Redesigning a minibinder against a RelE/ParE family toxin

The target is a type II toxin-antitoxin system RelE/ParE family toxin from a Chloroflexia bacterium.

Target sequence: MQSNIRLIITPDAETDIRDILRYTQEQWGRPQRNAYFAVLKQAARRIQSFPEIGRERESGVREYALRHHVVLYRFEGDTVSILRVMHPRRLRD

Starting binder: SDIEEVAALIPLLGPESRAKMKSLADQFIAFKKLVKEHPEEKAENVRNVLKFLHREGEKMLNDPKATPVVKEASRHLLKAVAELQAKYQ

The predicted pose of the binder on its target:
């Protein structure tokens, strides 16, 4: 566990998360939306704690695989920046 | 255990090596606990963290300035990491 790693959520990632949570609530209701939000928050905390947890896609850009999504992030210096939260199949392209 | 051996050797290291070894050992301990508590964590994610820890341990072991105590602690750390890696081939 590395202390002092700053966690930033970019505007693009905020939009992705908002869209995911809206869809989840529409399909399965508010309790499921809240539960999945907790999963996404835990994912961000894990990336912050273990920035090497994602596979390197490009210089400094990594992908952390969840069951239903992939978190695209950048780790530079002491900062983790969450860039996107996307469905796994779209990342193959 | 190998990680207990690392902990026992840490007080014997010089200040810079001590800080580095403690950081790696603490990361390994915390990550092993995470993996035990969260079996749903994907194997590829686990492998990525363990690969990083193994490489950092190798850097310490192979440092031209490494003292015999640093090398001994590094070997124990690498054994601990490799043991966990074996579960995630």

All structures and binding effects here are computed rather than measured, and they could be wrong.

The first design changes the binder's Ala7 to Lys and Gln27 to Arg. Ala7 has no lasting contact with the target, while Gln27, in helix 2, grazes target Gln2 and Phe50. When these replacements are applied, predicted binding stays about the same. Lys7 makes no lasting contact either, and Arg27 forms a salt bridge with target Glu52, but the pair brings no net gain and is not kept.

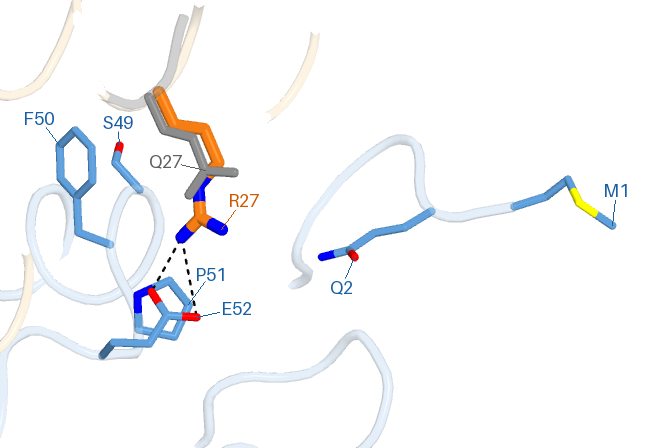
Gln27 to Arg near target Gln2, Phe50 and Glu52, with the old side chain gray, the new one orange and the target's residues blue. Throughout, dashed lines are the polar contacts of just the one model drawn; the description keeps to bonds found in a majority of the models.

The binder is next altered by Glu40 to Gln and Glu41 to Asp, in the loop between helices 2 and 3. Glu40 brushes target Arg46, while Glu41 forms a salt bridge with it and both hydrogen-bonds to and rests against target Tyr64. The predicted grip loosens sharply. Gln40 loses contact, and Asp41 keeps the polar bonds but no longer rests on the ring. The shorter reach or the lost charge could be responsible.

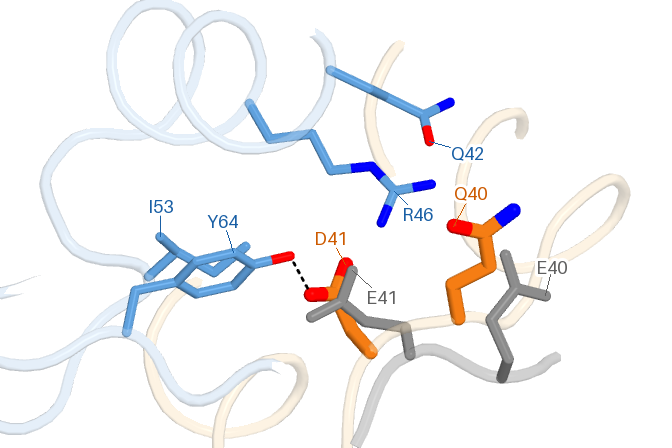
Glu40 to Gln and Glu41 to Asp beside target Arg46 and Tyr64.

Another design combines Gln27 to Ser with Asn45 to Ile. Unlike the peripheral Gln27, binder Asn45 in helix 3 nestles against target Ile53 and Tyr64 and hydrogen-bonds to the backbone of target Ala65. Owing to these replacements, the modelled complex weakens greatly, with no reliable placement of the binder. Isoleucine's side chain cannot make that hydrogen bond, a plausible cause, though Ser27 may contribute.

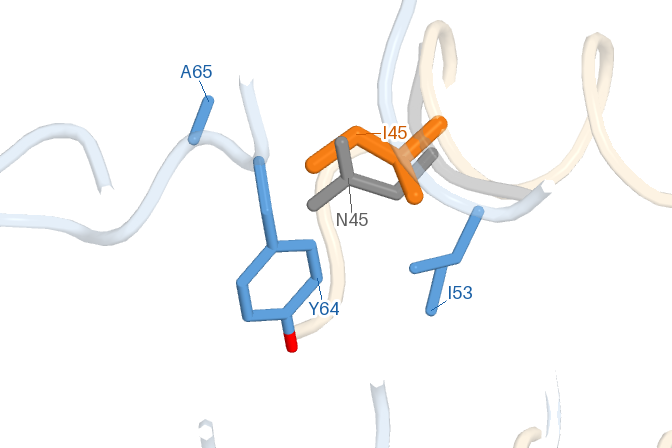
Asn45 to Ile, laid onto the earlier design's pose, with target Ile53, Tyr64 and Ala65.

Then come Leu34 to Val and Asn45 to Arg. Binder Leu34, in helix 2, lies against target Arg46 and Phe50, and Asn45 holds the target backbone at Ala65. With both applied, predicted binding falls steeply and the binder's position becomes uncertain. Valine may be too short to fill leucine's place, and arginine too long for asparagine's.

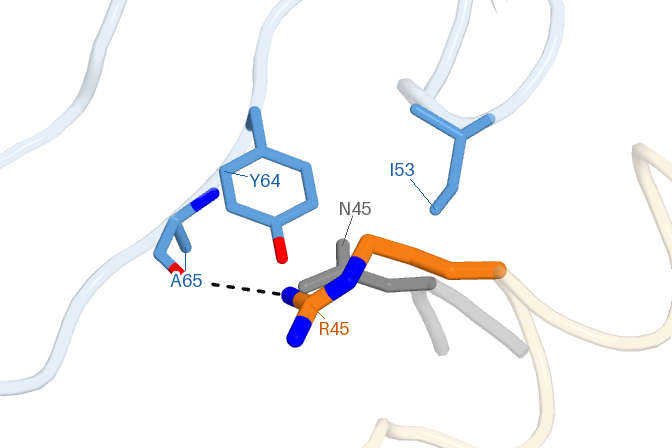
Asn45 to Arg near target Ile53, Tyr64 and Ala65.

The binder now takes Ala30 to Trp in helix 2 and Phe52 to Trp in helix 3. Ala30 just reaches target Phe50, and Phe52 leans on target Glu52. The computed grip loosens. Trp30 finds target Met1 and Trp52 still meets target Glu52, so the contacts do not explain the loss.

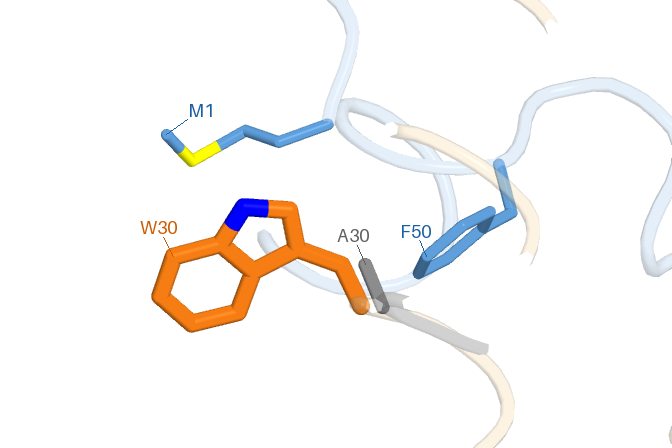
Ala30 to Trp with target Met1 and Phe50.

The next pair is Leu34 to Phe and Lys42 to Pro. Leu34 covers target Arg46 and Phe50, and Lys42, in the binder's loop, rests on target Ala65. Owing to the two changes, the complex is predicted to weaken greatly. Phe34 keeps both of leucine's partners, but Pro42 only skims target Ala65, and binder Val49 slips off target Phe50. Proline restricts the backbone and may distort the loop.

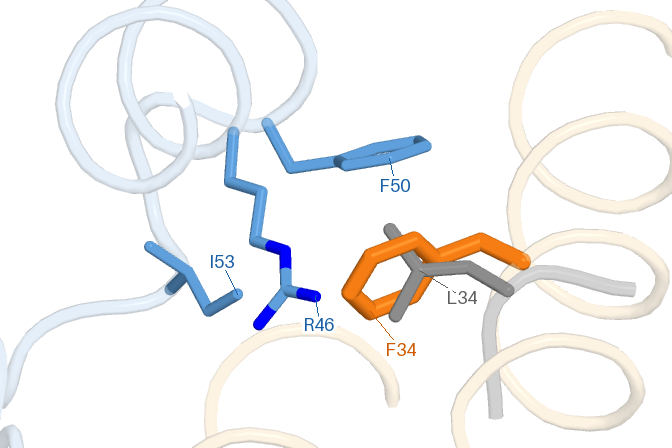
Leu34 to Phe with target Arg46, Phe50 and Ile53.

A further design makes His38 to Asn and Val49 to Tyr. The binder's loop residue His38 lies against target Arg46 and hydrogen-bonds to it, while Val49 in helix 3 touches target Phe50 and Ile53. When these are applied, contact with the target should strengthen. Asn38 preserves the hydrogen bond, and Tyr49 adds target Glu52 to valine's partners. Binder Phe31 gains contact with target Ile53 as binder Asn48 stops leaning on it, and binder Glu44 and Asn45 settle against target Ala65. A closer overall fit may explain the gain, though neither replacement can be credited alone. Both carry forward in the best design so far.

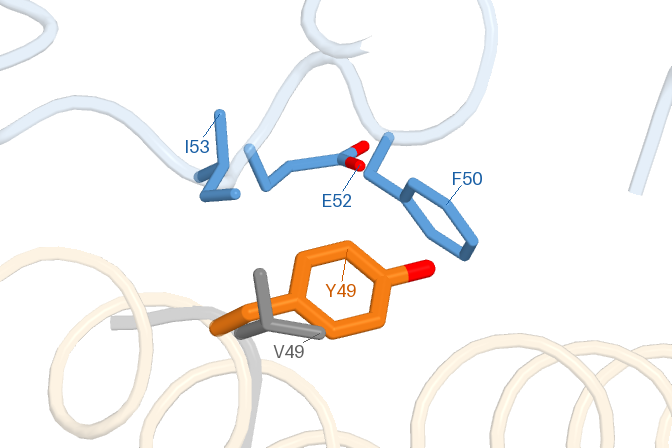
Val49 to Tyr with target Phe50, Glu52 and Ile53.

That binder is altered by Leu34 to Glu and Asn38 to Pro. Both old residues contact target Arg46, and Leu34 also meets target Phe50. The predicted grip is much looser, and no dependable binding arrangement emerges. Glutamate puts a charge beside the target's aromatic ring, and proline removes a hydrogen-bonding side chain, so either could be costly.

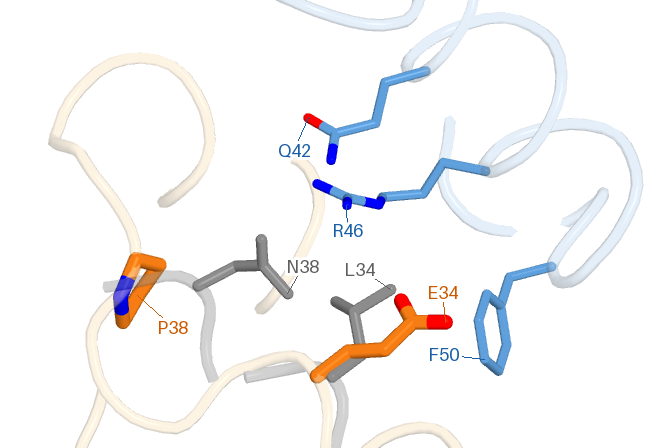
Leu34 to Glu and Asn38 to Pro, laid onto the earlier design's pose, near target Arg46 and Phe50.

In helix 3, the next replacements are Tyr49 to Trp and Phe52 to Arg. Tyr49 spans target Phe50, Glu52 and Ile53, and Phe52 also touches target Glu52. Owing to this pair, the modelled complex weakens markedly. Arg52 gains a salt bridge with target Glu52, but Trp49 loses that residue, and binder Asn48 loses its hydrogen bond to the backbone of target Ile53. The charge pair apparently cannot make up for a disturbed fit.

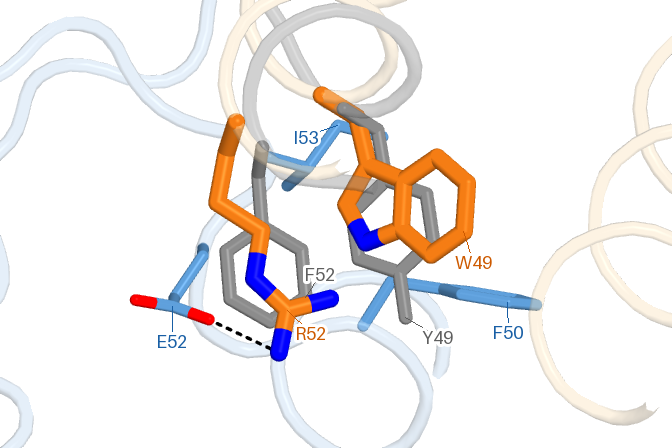
Tyr49 to Trp and Phe52 to Arg with target Phe50, Glu52 and Ile53.

Ala30 to Ser and Phe52 to Leu follow. In the best design so far, Ala30 sits against target Phe50 and Phe52 against target Glu52. With these applied, binding should weaken greatly. Both new residues keep the same partners, but binder Asn48 again loses its bond to the target backbone. Perhaps the phenylalanine ring helps hold helix 3 in position.

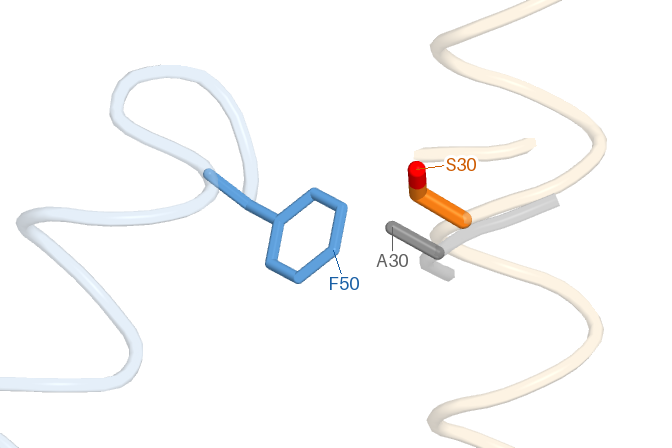
Ala30 to Ser beside target Phe50.

The binder then receives Gln27 to Met and Glu41 to Arg. Gln27 lightly touches target Phe50, while Glu41 engages target Arg46 and Tyr64. The computed grip loosens drastically, leaving no trustworthy pose. The likeliest reason is that the reversed charge at binder position 41 repels target Arg46.

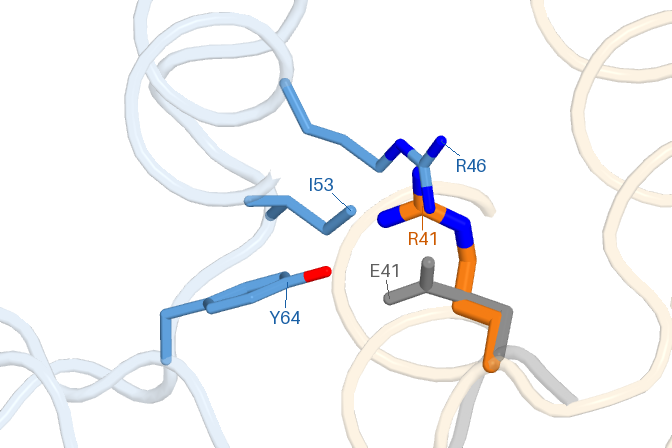
Glu41 to Arg, laid onto the earlier design's pose, with target Arg46 and Tyr64.

Next are Asn45 to Val and Tyr49 to Phe. Asn45 fits among target Ile53, Tyr64 and Ala65, and Tyr49 covers target Phe50, Glu52 and Ile53. Owing to these replacements, the predicted complex is far weaker and its geometry uncertain. Valine cannot reproduce asparagine's bond to the target backbone, which may be enough, so this says little about the tyrosine hydroxyl.

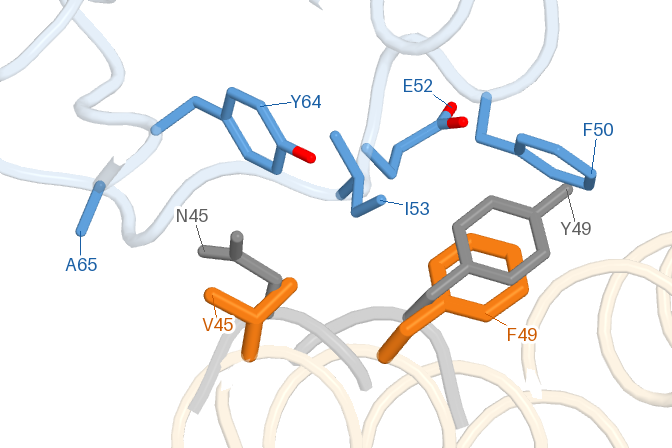
Asn45 to Val and Tyr49 to Phe with target Phe50, Ile53, Tyr64 and Ala65.

Another design pairs Asn45 to Asp with Phe52 to Met, changing the binder residues that meet the backbone of target Ala65 and the side of target Glu52. When they are applied, predicted binding drops sharply, and the binder cannot be placed with confidence. Aspartate has asparagine's shape but is charged and lacks its hydrogen-bond donor, which suggests that shape alone is not enough. Losing the Phe52 ring may also matter.

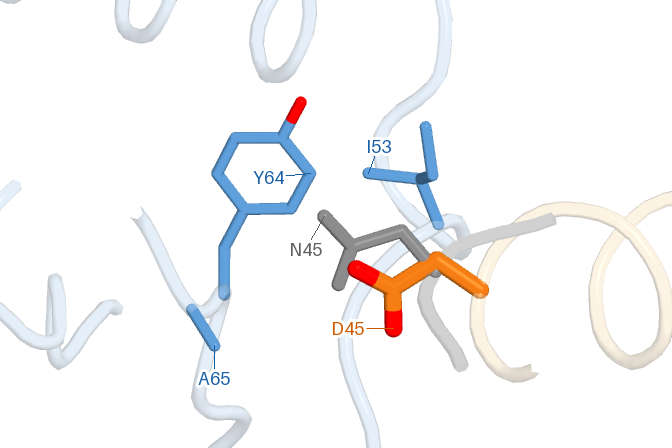
Asn45 to Asp near target Ile53, Tyr64 and Ala65.

The binder's loop is altered by Glu41 to Lys and Lys42 to Ser. Glu41 holds target Arg46 and Tyr64, and Lys42 lies along target Ala65 and Leu66. The modelled grip loosens greatly. Lys41 loses contact and Ser42 only grazes target Ala65. Binder Glu40 takes over the bonds to target Arg46 and Tyr64, but binder Leu34, Glu44 and Asn48 each lose an interaction. The loop seems to shift to offer another acid, at the expense of the surrounding fit.

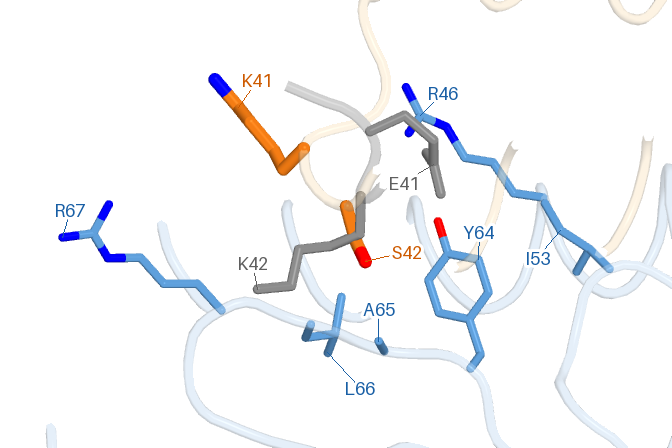
Glu41 to Lys and Lys42 to Ser with target Arg46, Tyr64, Ala65 and Leu66.

Then come Ala30 to Leu and Glu40 to Asn. Ala30 touches target Phe50, and Glu40 here skims target Gln42. With this pair, the complex is predicted to hold about as well as before. Leu30 adds target Met1 and Asn40 makes no lasting contact. Both positions appear to allow some variation, and neither replacement is kept.

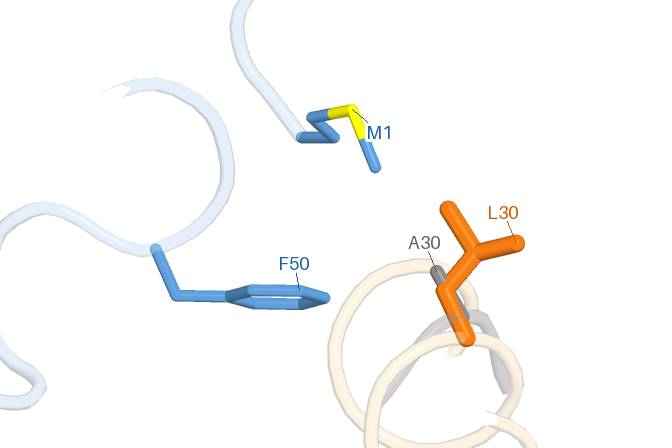
Ala30 to Leu with target Met1 and Phe50.

In helix 2, a design combines Gln27 to Arg with Leu34 to Phe. Gln27 brushes target Phe50, and Leu34 lies across target Arg46 and Phe50. When these are applied, contact with the target should strengthen. Arg27 forms a salt bridge with target Glu52 and both touches and hydrogen-bonds to target Gln2. Phe34 keeps leucine's partners, with a flat ring that may suit them. Binder Asn38 now also leans on target Arg46 and binder Glu40 forms a salt bridge with it, although binder Phe31 leaves target Ile53. Neither replacement brought a gain in its earlier pairing, so the benefit may depend on their combination or on Asn38 and Tyr49. Both carry forward in the best design so far.

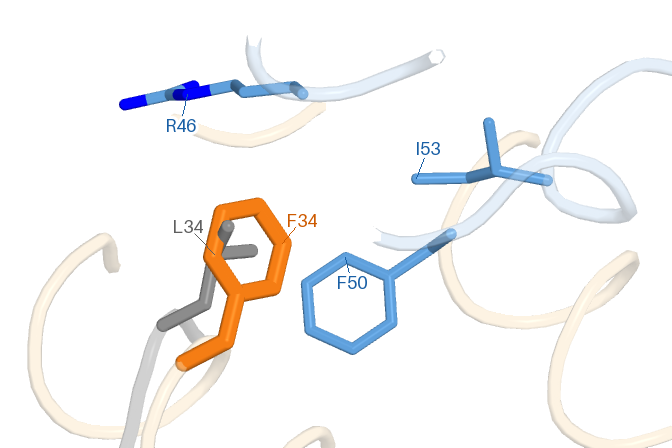
Leu34 to Phe with target Arg46, Phe50 and Ile53.

This binder is altered by Phe34 to Trp and Asn38 to Glu. Both old residues rest against target Arg46, and Phe34 also meets target Phe50. The predicted grip loosens. Trp34 additionally reaches target Ile53, while Glu38 hydrogen-bonds to target Gln42 and forms a salt bridge with target Arg46. However, binder Glu40 loses its own bridge and binder Asn48 leaves target Gly54. The acids may simply be competing for one arginine.

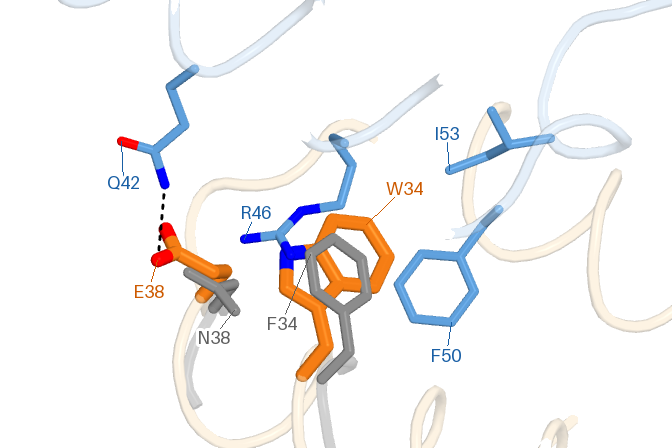
Phe34 to Trp and Asn38 to Glu with target Gln42, Arg46, Phe50 and Ile53.

Lys42 to Val and Tyr49 to Ile come next. Lys42 runs along target Ala65 and Leu66, and Tyr49 covers target Phe50, Glu52 and Ile53. Owing to these replacements, the computed complex weakens greatly. Ile49 retains its partners, but Val42 hardly reaches target Ala65. Binder Glu44 and Asn45 stop resting on that alanine, Glu44 pairing with target Arg55 instead, and binder Arg27 loses its hydrogen bond to target Gln2. The shorter side chains probably let the binder shift.

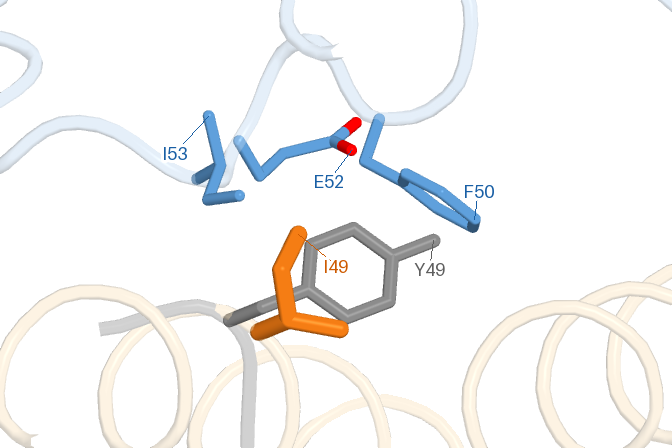
Tyr49 to Ile with target Phe50, Glu52 and Ile53.

The binder also tries Asn38 to Gln and Glu41 to Trp. Both old residues bond to target Arg46, and Glu41 also holds target Tyr64. With these applied, binding should weaken. Gln38 hydrogen-bonds to target Gln42 and Arg46, while Trp41 leans on the arginine without a salt bridge and loses the tyrosine. Binder Glu44 and Asn48 lose contacts too. The ring seems a poor substitute for glutamate's polar bonds.

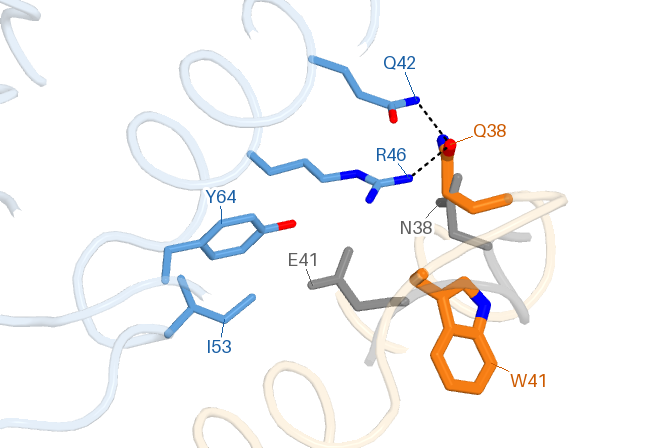
Asn38 to Gln and Glu41 to Trp with target Gln42, Arg46 and Tyr64.

The best design overall carries Gln27 to Arg, Leu34 to Phe, His38 to Asn and Val49 to Tyr. It is predicted to bind far better than the starting binder, with a confidently modelled interface.

Final binder: SDIEEVAALIPLLGPESRAKMKSLADRFIAFKKFVKENPEEKAENVRNYLKFLHREGEKMLNDPKATPVVKEASRHLLKAVAELQAKYQ

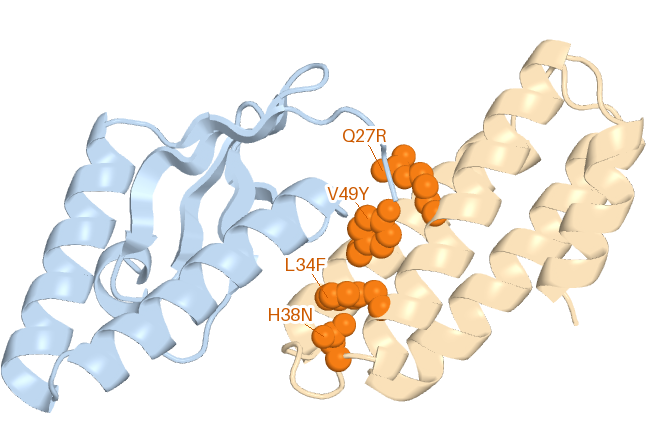
The whole final complex, with the target pale blue, the binder pale orange and the side chains that differ from the start as orange spheres.

Against this target, the predictions favor nonpolar coverage of its Phe50 and Ile53, framed by well-placed polar bonds. The binder's Phe31, Phe34 and Tyr49 provide the coverage, while its Phe52 and Arg27 meet target Glu52. Target Arg46 is best served by glutamate at binder position 41, which also holds target Tyr64, supported by binder Asn38 and Glu40. Binder Asn45 and Asn48 supply small amides that bond to the target backbone, and the long Lys42 lies along target Ala65 and Leu66.

Because replacements came in pairs, individual effects remain inferences. Still, the predictions argue against positive charge at binder position 41, proline in the loop, and tryptophan in place of the existing rings. Every design that replaces binder Glu41, Lys42, Asn45 or Phe52 fares worse, and a new salt bridge is no guarantee of a gain when the surrounding contacts give way.